A nanobody against the flagellar biosynthesis protein FlgN

The surface we are looking at is a largely helical face of FlgN, a flagellar biosynthesis protein from Micrococcaceae. There, a 119-residue nanobody covered a strip of hydrophobic side chains with charged residues along its edges. Every structure I describe, and every gain, loss or tie, was estimated by computer, not measured.

The target sequence: MGPMGAGDLSAALWQERRQLELLLFRLETQRLHVLAGNVQWLSFTASEVESVLDRLRFEALARGVESAAVAAEWGLPAQATLNELAAGAPPGAWAEVLQDHLDGLRALLRQLNDAALANEDTLRNLSRPVASGAAAGTRNGDAAATLPADTAGTLDQLTTAGNIERALALVRRTAQPLLEQFLGGNRG

The starting nanobody: QVQLVESGGGVVQPGRSLRLSCAASGFTVSSSDLGWYRQAPGKQRELVAYIESGDSSARYADSVKGRFTISRDNSKNTMYLQMNSLKPEDTAVYYCARLDLEYGRVDYWGQGTQVTVSS

Computed backbone of the complex, before any changes:
């Protein structure tokens, strides 16, 4: 009877929860910069999102080994979902601990979905050729001053468009199907 | 039949290098997601590195980043783990695995090869 059971799984689940919270923070940071017009940060915030997505995929694979070990210890199939592990836990505290993880992870996934939709909408609005309205108003006082050197440089415009496209692609990959499948009770 | 056979483990001194091989049969390495796991005595089995199908998208655990390199040779249907600057903490049984990244699980495990780093 080693300490490789439910405690190790719970630690892995806390790691996933911390990474999901970080992802939510980085998505909000990205969105706030876009809303403020800080397009110079698009590449950096996209890279920050990508690094967390890579870590989350890594954590999901690592957690699979821990959940299989707990399932074996408790006489459940290796592919038991978190819902099934909580239901099959031996008498003691682990049923409640795992249920708390299940509830917390489900809540985080709902928040993640909302954040991803908000970022996608915000990024799509930035990519529209809306400058036609601002460009049409370039003679209204300082309209040319509101289209700074970035607009005067075609390479800067192409770079910004590419950064928006990359950011959109990453936002569309924020879904966590591996984790959703593991949580159980949520059939796709 | 899918098989994964590890080789190249052994006993080495700290600071030295070792190269593990994982010979695959029953599937094509080039079209598969593959990984290396390790398990130290009394510890959980942990993911060390994985490589996605296609040529070069690789990811690493923080503890081995910059020291280990995962690669594959499609002509030999073999995956490798180059382990440089080995530390006693790297002592473990190393397993290669075929992954199902869509469902976050290991499809097939190898039998494992022992790596021992000791002075």
């Amino acid at each position: 009877m080693g300490p490789m059971g439910a405690g190790d799984l719970s630690a892995a689940l806390w790691q996933e929860r911390r990474q999901l919270e970080l992802l939510l923070f980085r998505l909000e940071t990205q969105r706030l910069h876009v809303l403020a017009g800080n397009v110079q940060w698009l590449s950096f915030t996209a890279s920050e999102v990508e690094s967390v997505l890579d870590r989350l995929r890594f954590e999901a694979l690592a957690r699979g080994v821990e959940s299989a070990a707990v399932a074996a210890e408790w006489g459940l199939p290796a592919q038991a979902t978190l819902n099934e592990l909580a239901a099959g836990a031996p008498p003691g505290a682990w049923a409640e601990v795992l249920q708390d993880h299940l509830d917390g992870l489900r809540a985080l996934l709902r928040q993640l979905n909302d954040a991803a939709l908000a970022n996608e909408d915000t990024l799509r609005n930035l990519s529209r050729p809306v400058a036609s309205g601002a460009a049409a108003g370039t003679r209204n006082g300082d309209a040319a001053a509101t289209l700074p050197a970035d607009t005067a440089g075609t390479l800067d415009q192409l770079t910004t468009a590419g950064n928006i496209e990359r950011a959109l692609a990453l936002v569309r990959r924020t879904a966590q199907p591996l984790l959703e499948q593991f949580l159980g009770g949520n059939r796709g | 039949q899918v098989q994964l056979v590890e080789s190249g483990g052994g006993v080495v001194q700290p600071g030295r290098s070792l190269r593990l091989s994982c010979a695959a049969s029953g599937f094509t390495v080039s079209s598969s997601d593959l990984g290396w796991y390790r398990q130290a005595p009394g510890k959980q089995r942990e993911l060390v590195a994985y490589i996605e199908s296609g040529d070069s998208s690789a990811r690493y655990a923080d503890s081995v980043k910059g020291r280990f390199t995962i690669s594959r040779d499609n002509s030999k249907n073999t995956m490798y783990l180059q382990m440089n600057s080995l530390k006693p903490e790297d002592t473990a049984v190393y397993y290669c695995a075929r992954l199902d990244l869509e469902y976050g699980r290991v499809d097939y495990w190898g039998q494992g090869t022992q790596v021992t780093v000791s002075s």

I number each chain sequentially, without an antibody numbering scheme. At the start, the binder's Y37, L47, Y50 and W109 lay over the target's F58, L61 and V65. Each mutant was made from the best design so far, the incumbent, and compared with it.

Mutant 1 was E52I/Y103F. In CDR2, the binder's E52 had formed a salt bridge with target R57, and in CDR3, Y103 had rested against target Q181. The change was predicted to hurt binding. No reliable pose emerged, so I had no new contacts to inspect. Losing the charge pair was a plausible cause, although the tyrosine's hydroxyl went at the same time.

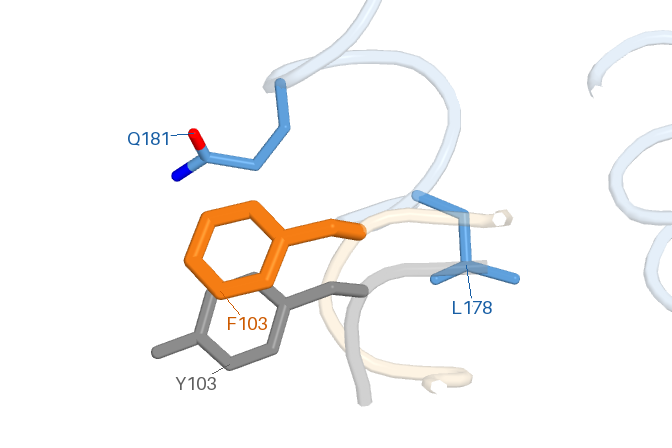
Y103F is shown with target L178 and Q181, with the old side chain in gray, the new one in orange and target residues in blue. The close-ups each come from a single predicted structure, whose polar contacts are dashed; the discussion ignores those that don't recur across predictions.

Mutant 2, E52F/Y103L, replaced the same partners of target R57 and Q181. Carrying these mutations, the binder was severely impaired in predicted binding relative to the incumbent. Again it could not be placed with confidence. Phenylalanine could no more supply a negative charge than isoleucine could, but either mutation may have contributed.

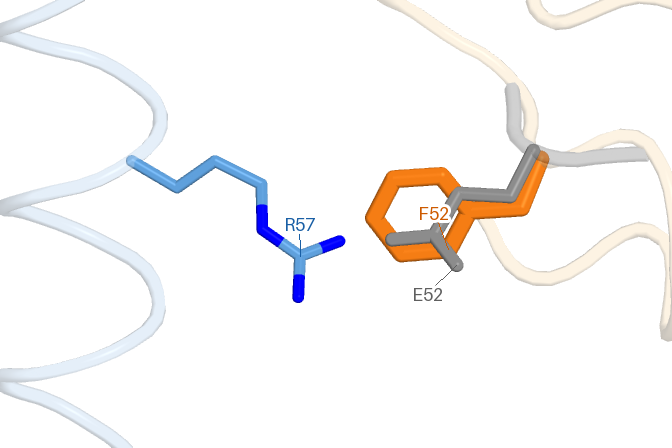
E52F is shown with target R57, with the mutant laid onto the earlier design's pose.

Mutant 3 was L101V, at a CDR3 leucine that had leaned on target L61. In the model, this mutation within the binding region favored binding, and the mutant became the incumbent. The valine touched both R57 and L61 of the target. Binder Y37 gained a hydrogen bond to the backbone of target L61, and binder L99 packed against that same residue. Meanwhile, binder Y103 moved from target Q181 to E180, and binder Q44 let go of target E66. I suspect the shorter side chain let its neighbors settle closer to the hydrophobic strip.

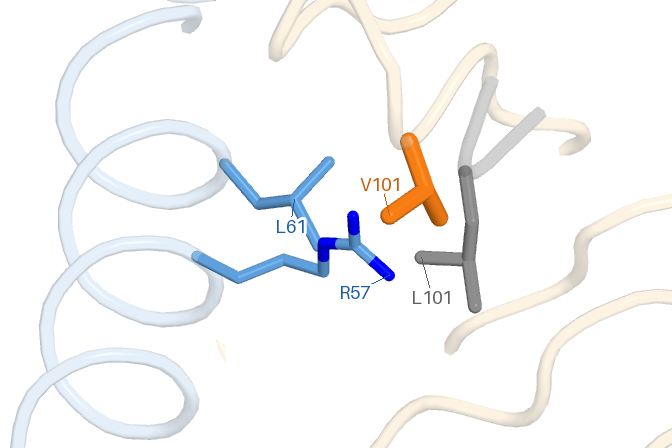
L101V is shown with target R57 and L61.

Mutant 4 was Y103R/G104A, both in CDR3. The tyrosine had hydrogen-bonded to target E180 and packed against it and G184, while the glycine had only grazed target A60, L61 and G64. The pair rendered the binder more potent in predicted binding, and both mutations were kept. R103 formed a salt bridge with target E180, and A104 set its methyl group against target A60. The charge pairing, the added packing or both could have accounted for the gain.

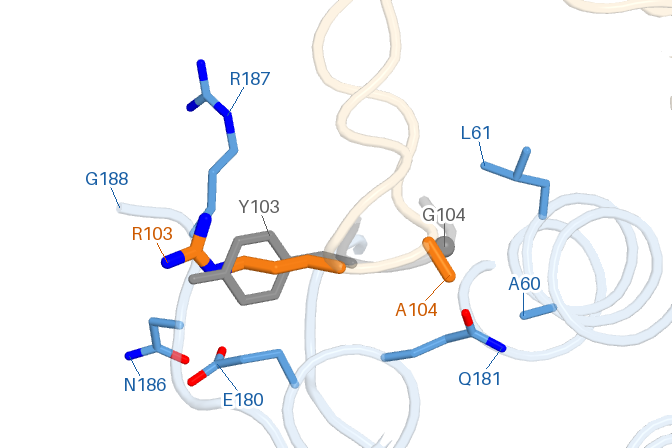
Y103R/G104A is shown with target residues including A60, L61, E180 and Q181.

Mutant 5 was S57I/D107T. The binder's S57, in CDR2, had held no lasting contact, and D107, in CDR3, had just brushed target Q79. I'd call this pair about neutral for predicted binding, and the incumbent stayed. Neither new side chain found a steady partner, so presumably little was gained or given up.

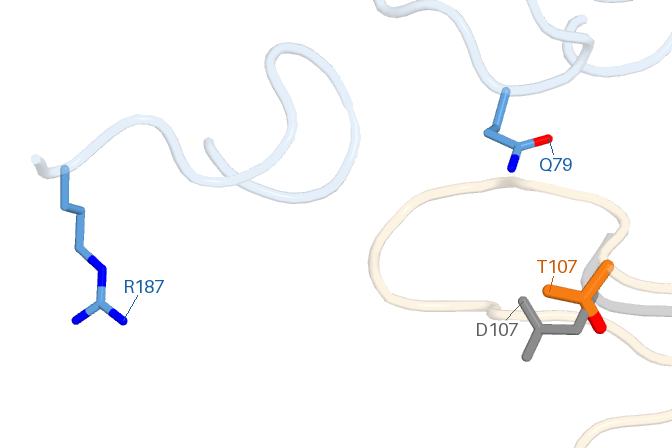
D107T is shown with target Q79 and R187.

Mutant 6, S57R/R59K, changed that same free serine along with CDR2's R59, which had packed against target D54 and formed a salt bridge with it. The model's output was improved binding, and this became the incumbent. The binder's new R57 bridged to both E50 and D54 of the target, despite lying near the positive charge of target R173. K59 kept the packing on D54 without the salt bridge. Reaching two carboxylates probably outweighed those costs, though neither mutation was tried alone.

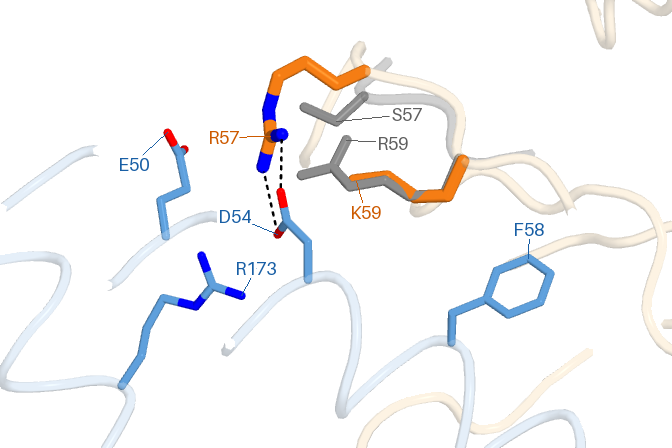
S57R/R59K is shown with target E50, D54, F58 and R173.

Mutant 7, E52R, reversed the charge of the binder glutamate that had lain against the target's R57 in a salt bridge. The change was predicted to hurt binding badly. Two arginines now sat close together across the interface. The binder's own R57 also lost its bridge to target D54 and moved away from target R173, while binder Q44 picked up target D8. Turning an attraction into a repulsion was the likely reason for the drop.

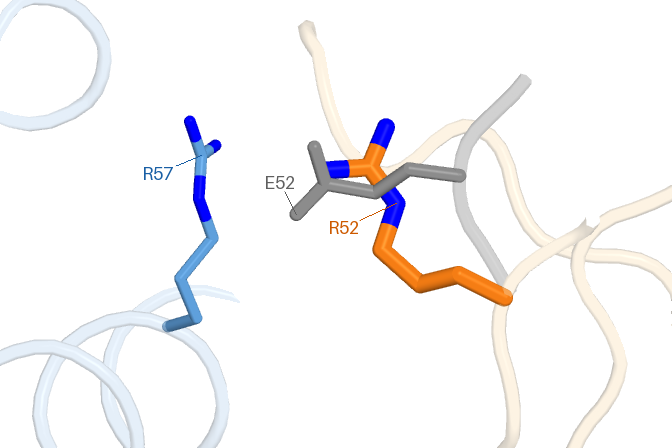
E52R is shown with target R57.

Mutant 8 was R103G. In the current incumbent, this CDR3 arginine had only skimmed target E180, Q181 and G184. Carrying glycine there, the binder was impaired in modelled binding. G103 made no steady contact, and binder V101 lost its packing on target L61. Such light contacts hardly explained the result, but a more flexible loop, or less attraction toward target E180, might have.

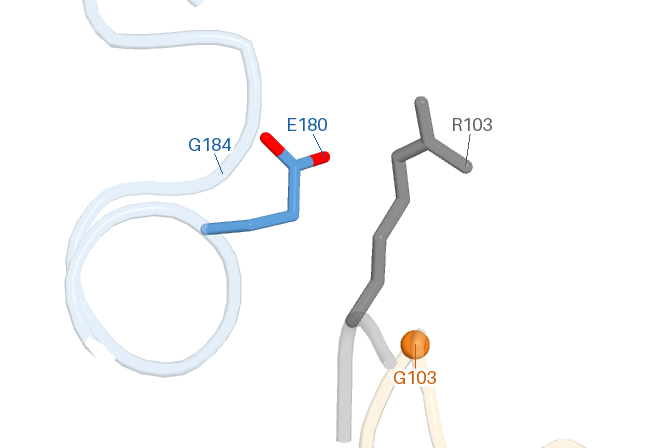
R103G is shown with target E180 and G184.

Mutant 9 was R105W/D107Q, again in CDR3. R105 had packed against target Q79 and hydrogen-bonded to its backbone, whereas D107 had no regular partner. These mutations had a roughly neutral influence on computed binding and were not carried forward. The tryptophan still lay on Q79, without the hydrogen bond, and Q107 remained unengaged. Perhaps the broad ring made up for the missing bond.

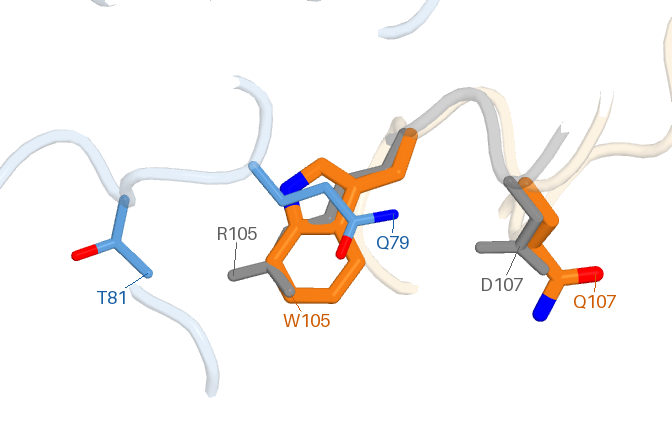
R105W/D107Q is shown with target Q79 and T81.

Mutant 10 was R57P/L99K. The binder's R57 had paired with target E50 and D54, and L99, in CDR3, had sat against target L61. The mutations rendered the binder far less potent in the prediction, and no dependable pose was found. Proline removed a charge and restricted the backbone, while lysine put a charge at a hydrophobic contact. Either could have done the damage.

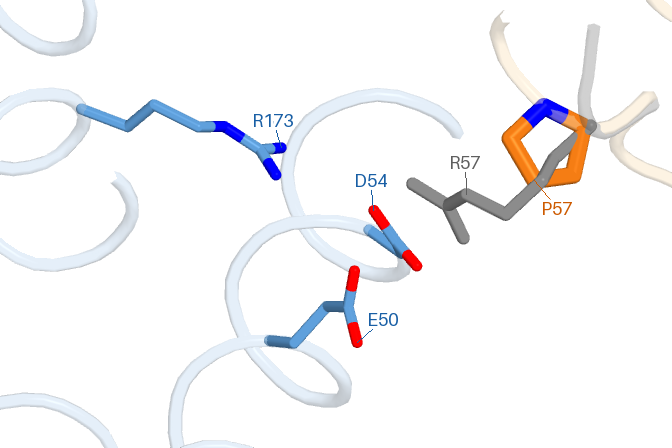
R57P is shown with target E50, D54 and R173, with the mutant laid onto the earlier design's pose.

Mutant 11, L99Y, changed only that leucine beside target L61. I'd call it a heavy loser for predicted binding. The pose was too uncertain to read contacts from, but this time the loss belonged to one position. My inference was that a space suited to leucine could not accommodate a larger, rigid ring with a polar tip.

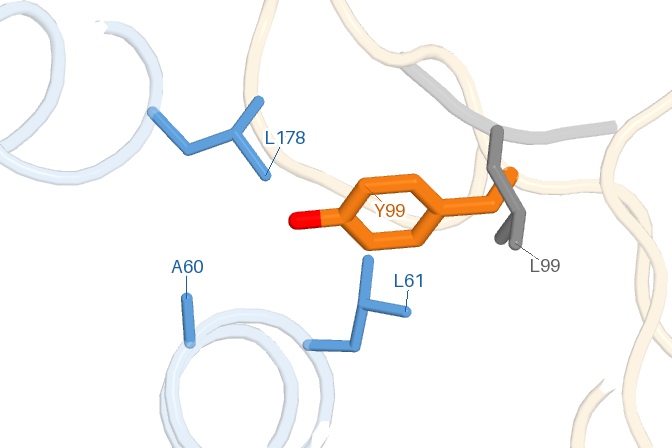
L99Y is shown with target A60, L61 and L178.

Mutant 12 was Y50V/R57D, both in CDR2. The tyrosine had spanned target R57, F58 and L61, and the binder's arginine had engaged target E50 and D54. The model returned impaired binding. V50 still touched F58 and L61 but no longer reached target R57, and the binder's D57 had no stable contact. Binder K59 gained a salt bridge to target D54 and packing on F58. That was apparently too little to offset a smaller side chain at 50 and an acid placed near other acids.

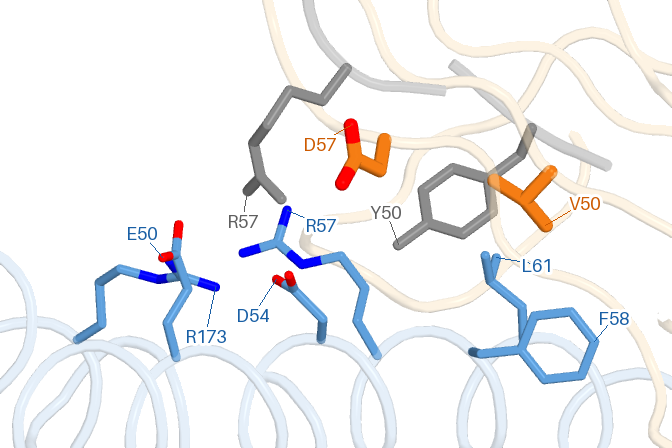
Y50V/R57D is shown with target E50, D54, R57, F58, L61 and R173.

Mutant 13, R57H/L99A, altered the binder's arginine at target E50 and D54 together with its leucine on target L61. The change hurt computed binding by a wide margin. Histidine held no steady contact, and alanine scarcely reached L61. Histidine is shorter than arginine and mostly uncharged, and alanine offers little surface, so both halves plausibly contributed.

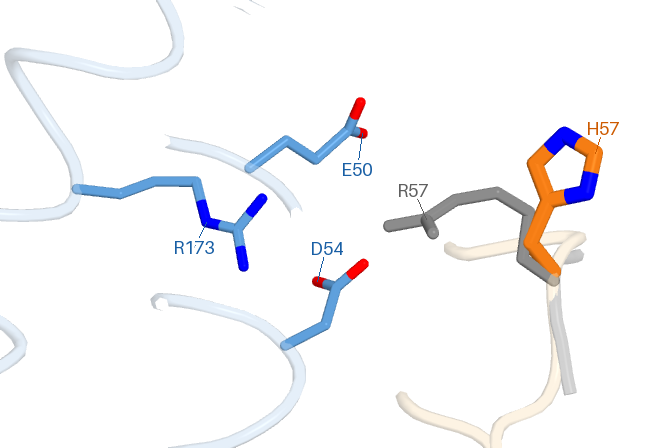
R57H is shown with target E50, D54 and R173.

Mutant 14 was R57K/V101Q. The binder's R57 had bridged those two target acids, and V101 had nestled against the target's R57 and L61. With this pair, the binder was greatly impaired in predicted binding compared with the incumbent. K57 kept only the bridge to target E50, although binder K59 took up D54. Q101 made just glancing contact with target R57 and L178. Binder Y37 lost its hydrogen bond to target L61, and binder E52 its packing on target R57. I suspected that a longer, polar residue at 101 disturbed the central fit, but could not separate that from the lysine's effect.

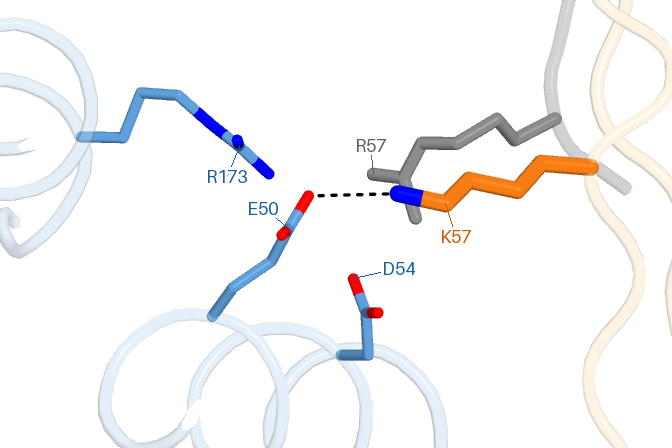
R57K is shown with target E50, D54 and R173.

Mutant 15 was L99G/D100I, in CDR3. The leucine had packed against target L61, which the aspartate had only brushed. In the model, these mutations strongly disfavored binding. Both new residues made only faint contact with L61, the binder shifted, and its Y50 came away from target R57. A hydrophobic side chain next door seemed unable to stand in for the leucine, though losing the aspartate may also have mattered.

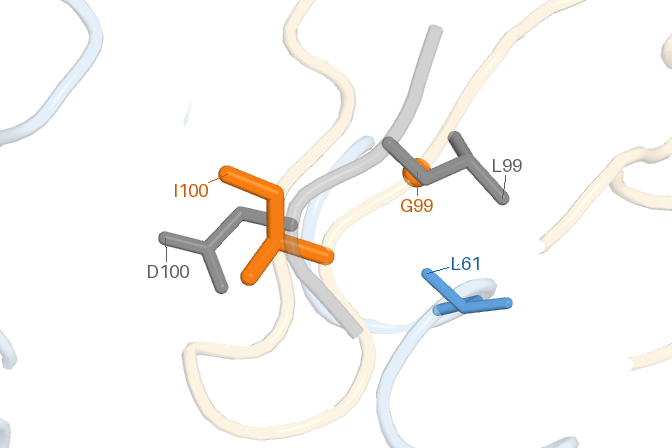
L99G/D100I is shown with target L61.

The best design overall was therefore mutant 6, which carried S57R/R59K/L101V/Y103R/G104A. It ranked far above the start in predicted binding, and its interface was modelled with confidence.

Its sequence: QVQLVESGGGVVQPGRSLRLSCAASGFTVSSSDLGWYRQAPGKQRELVAYIESGDSRAKYADSVKGRFTISRDNSKNTMYLQMNSLKPEDTAVYYCARLDVERARVDYWGQGTQVTVSS

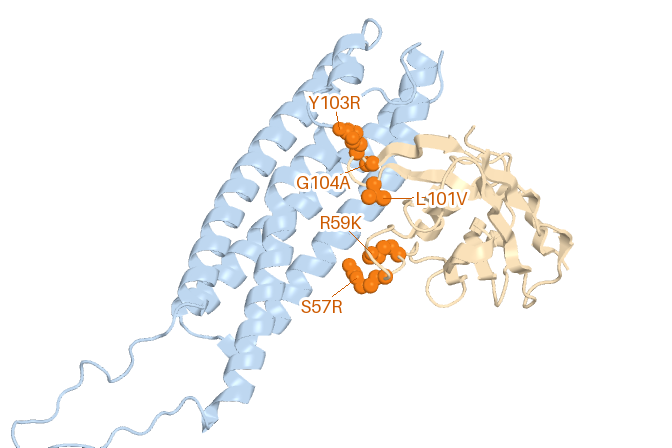
The whole final complex is shown with the target in pale blue, the binder in pale orange and the side chains that differ from the start as orange spheres.

So what did this target want from a binder? At the center, the predictions favored a close hydrophobic fit over target F58, L61 and V65. The framework supplied Y37, L47, A61 and W109, and the loops supplied Y50, L99 and V101. Size appeared to matter, since valine beat leucine at 101, while every mutant lacking leucine at 99 fared far worse.

Around that center, the predictions favored matched charges: an acid at binder position 52 facing target R57, and an arginine at binder position 57 facing target E50 and D54, accompanied by lysine at 59. In CDR3 they preferred arginine at 103, near target E180, together with alanine at 104 against target A60, and they tolerated the changes tried at 105 and 107.

On that evidence, I would avoid a positive charge at binder position 52, tyrosine at 99 and glycine at 103. More tentatively, because these mutations came in pairs, I would also avoid hydrophobic residues at 52, tiny or charged ones at 99, a smaller one at 50, a polar one at 101, and giving up the arginine at 57.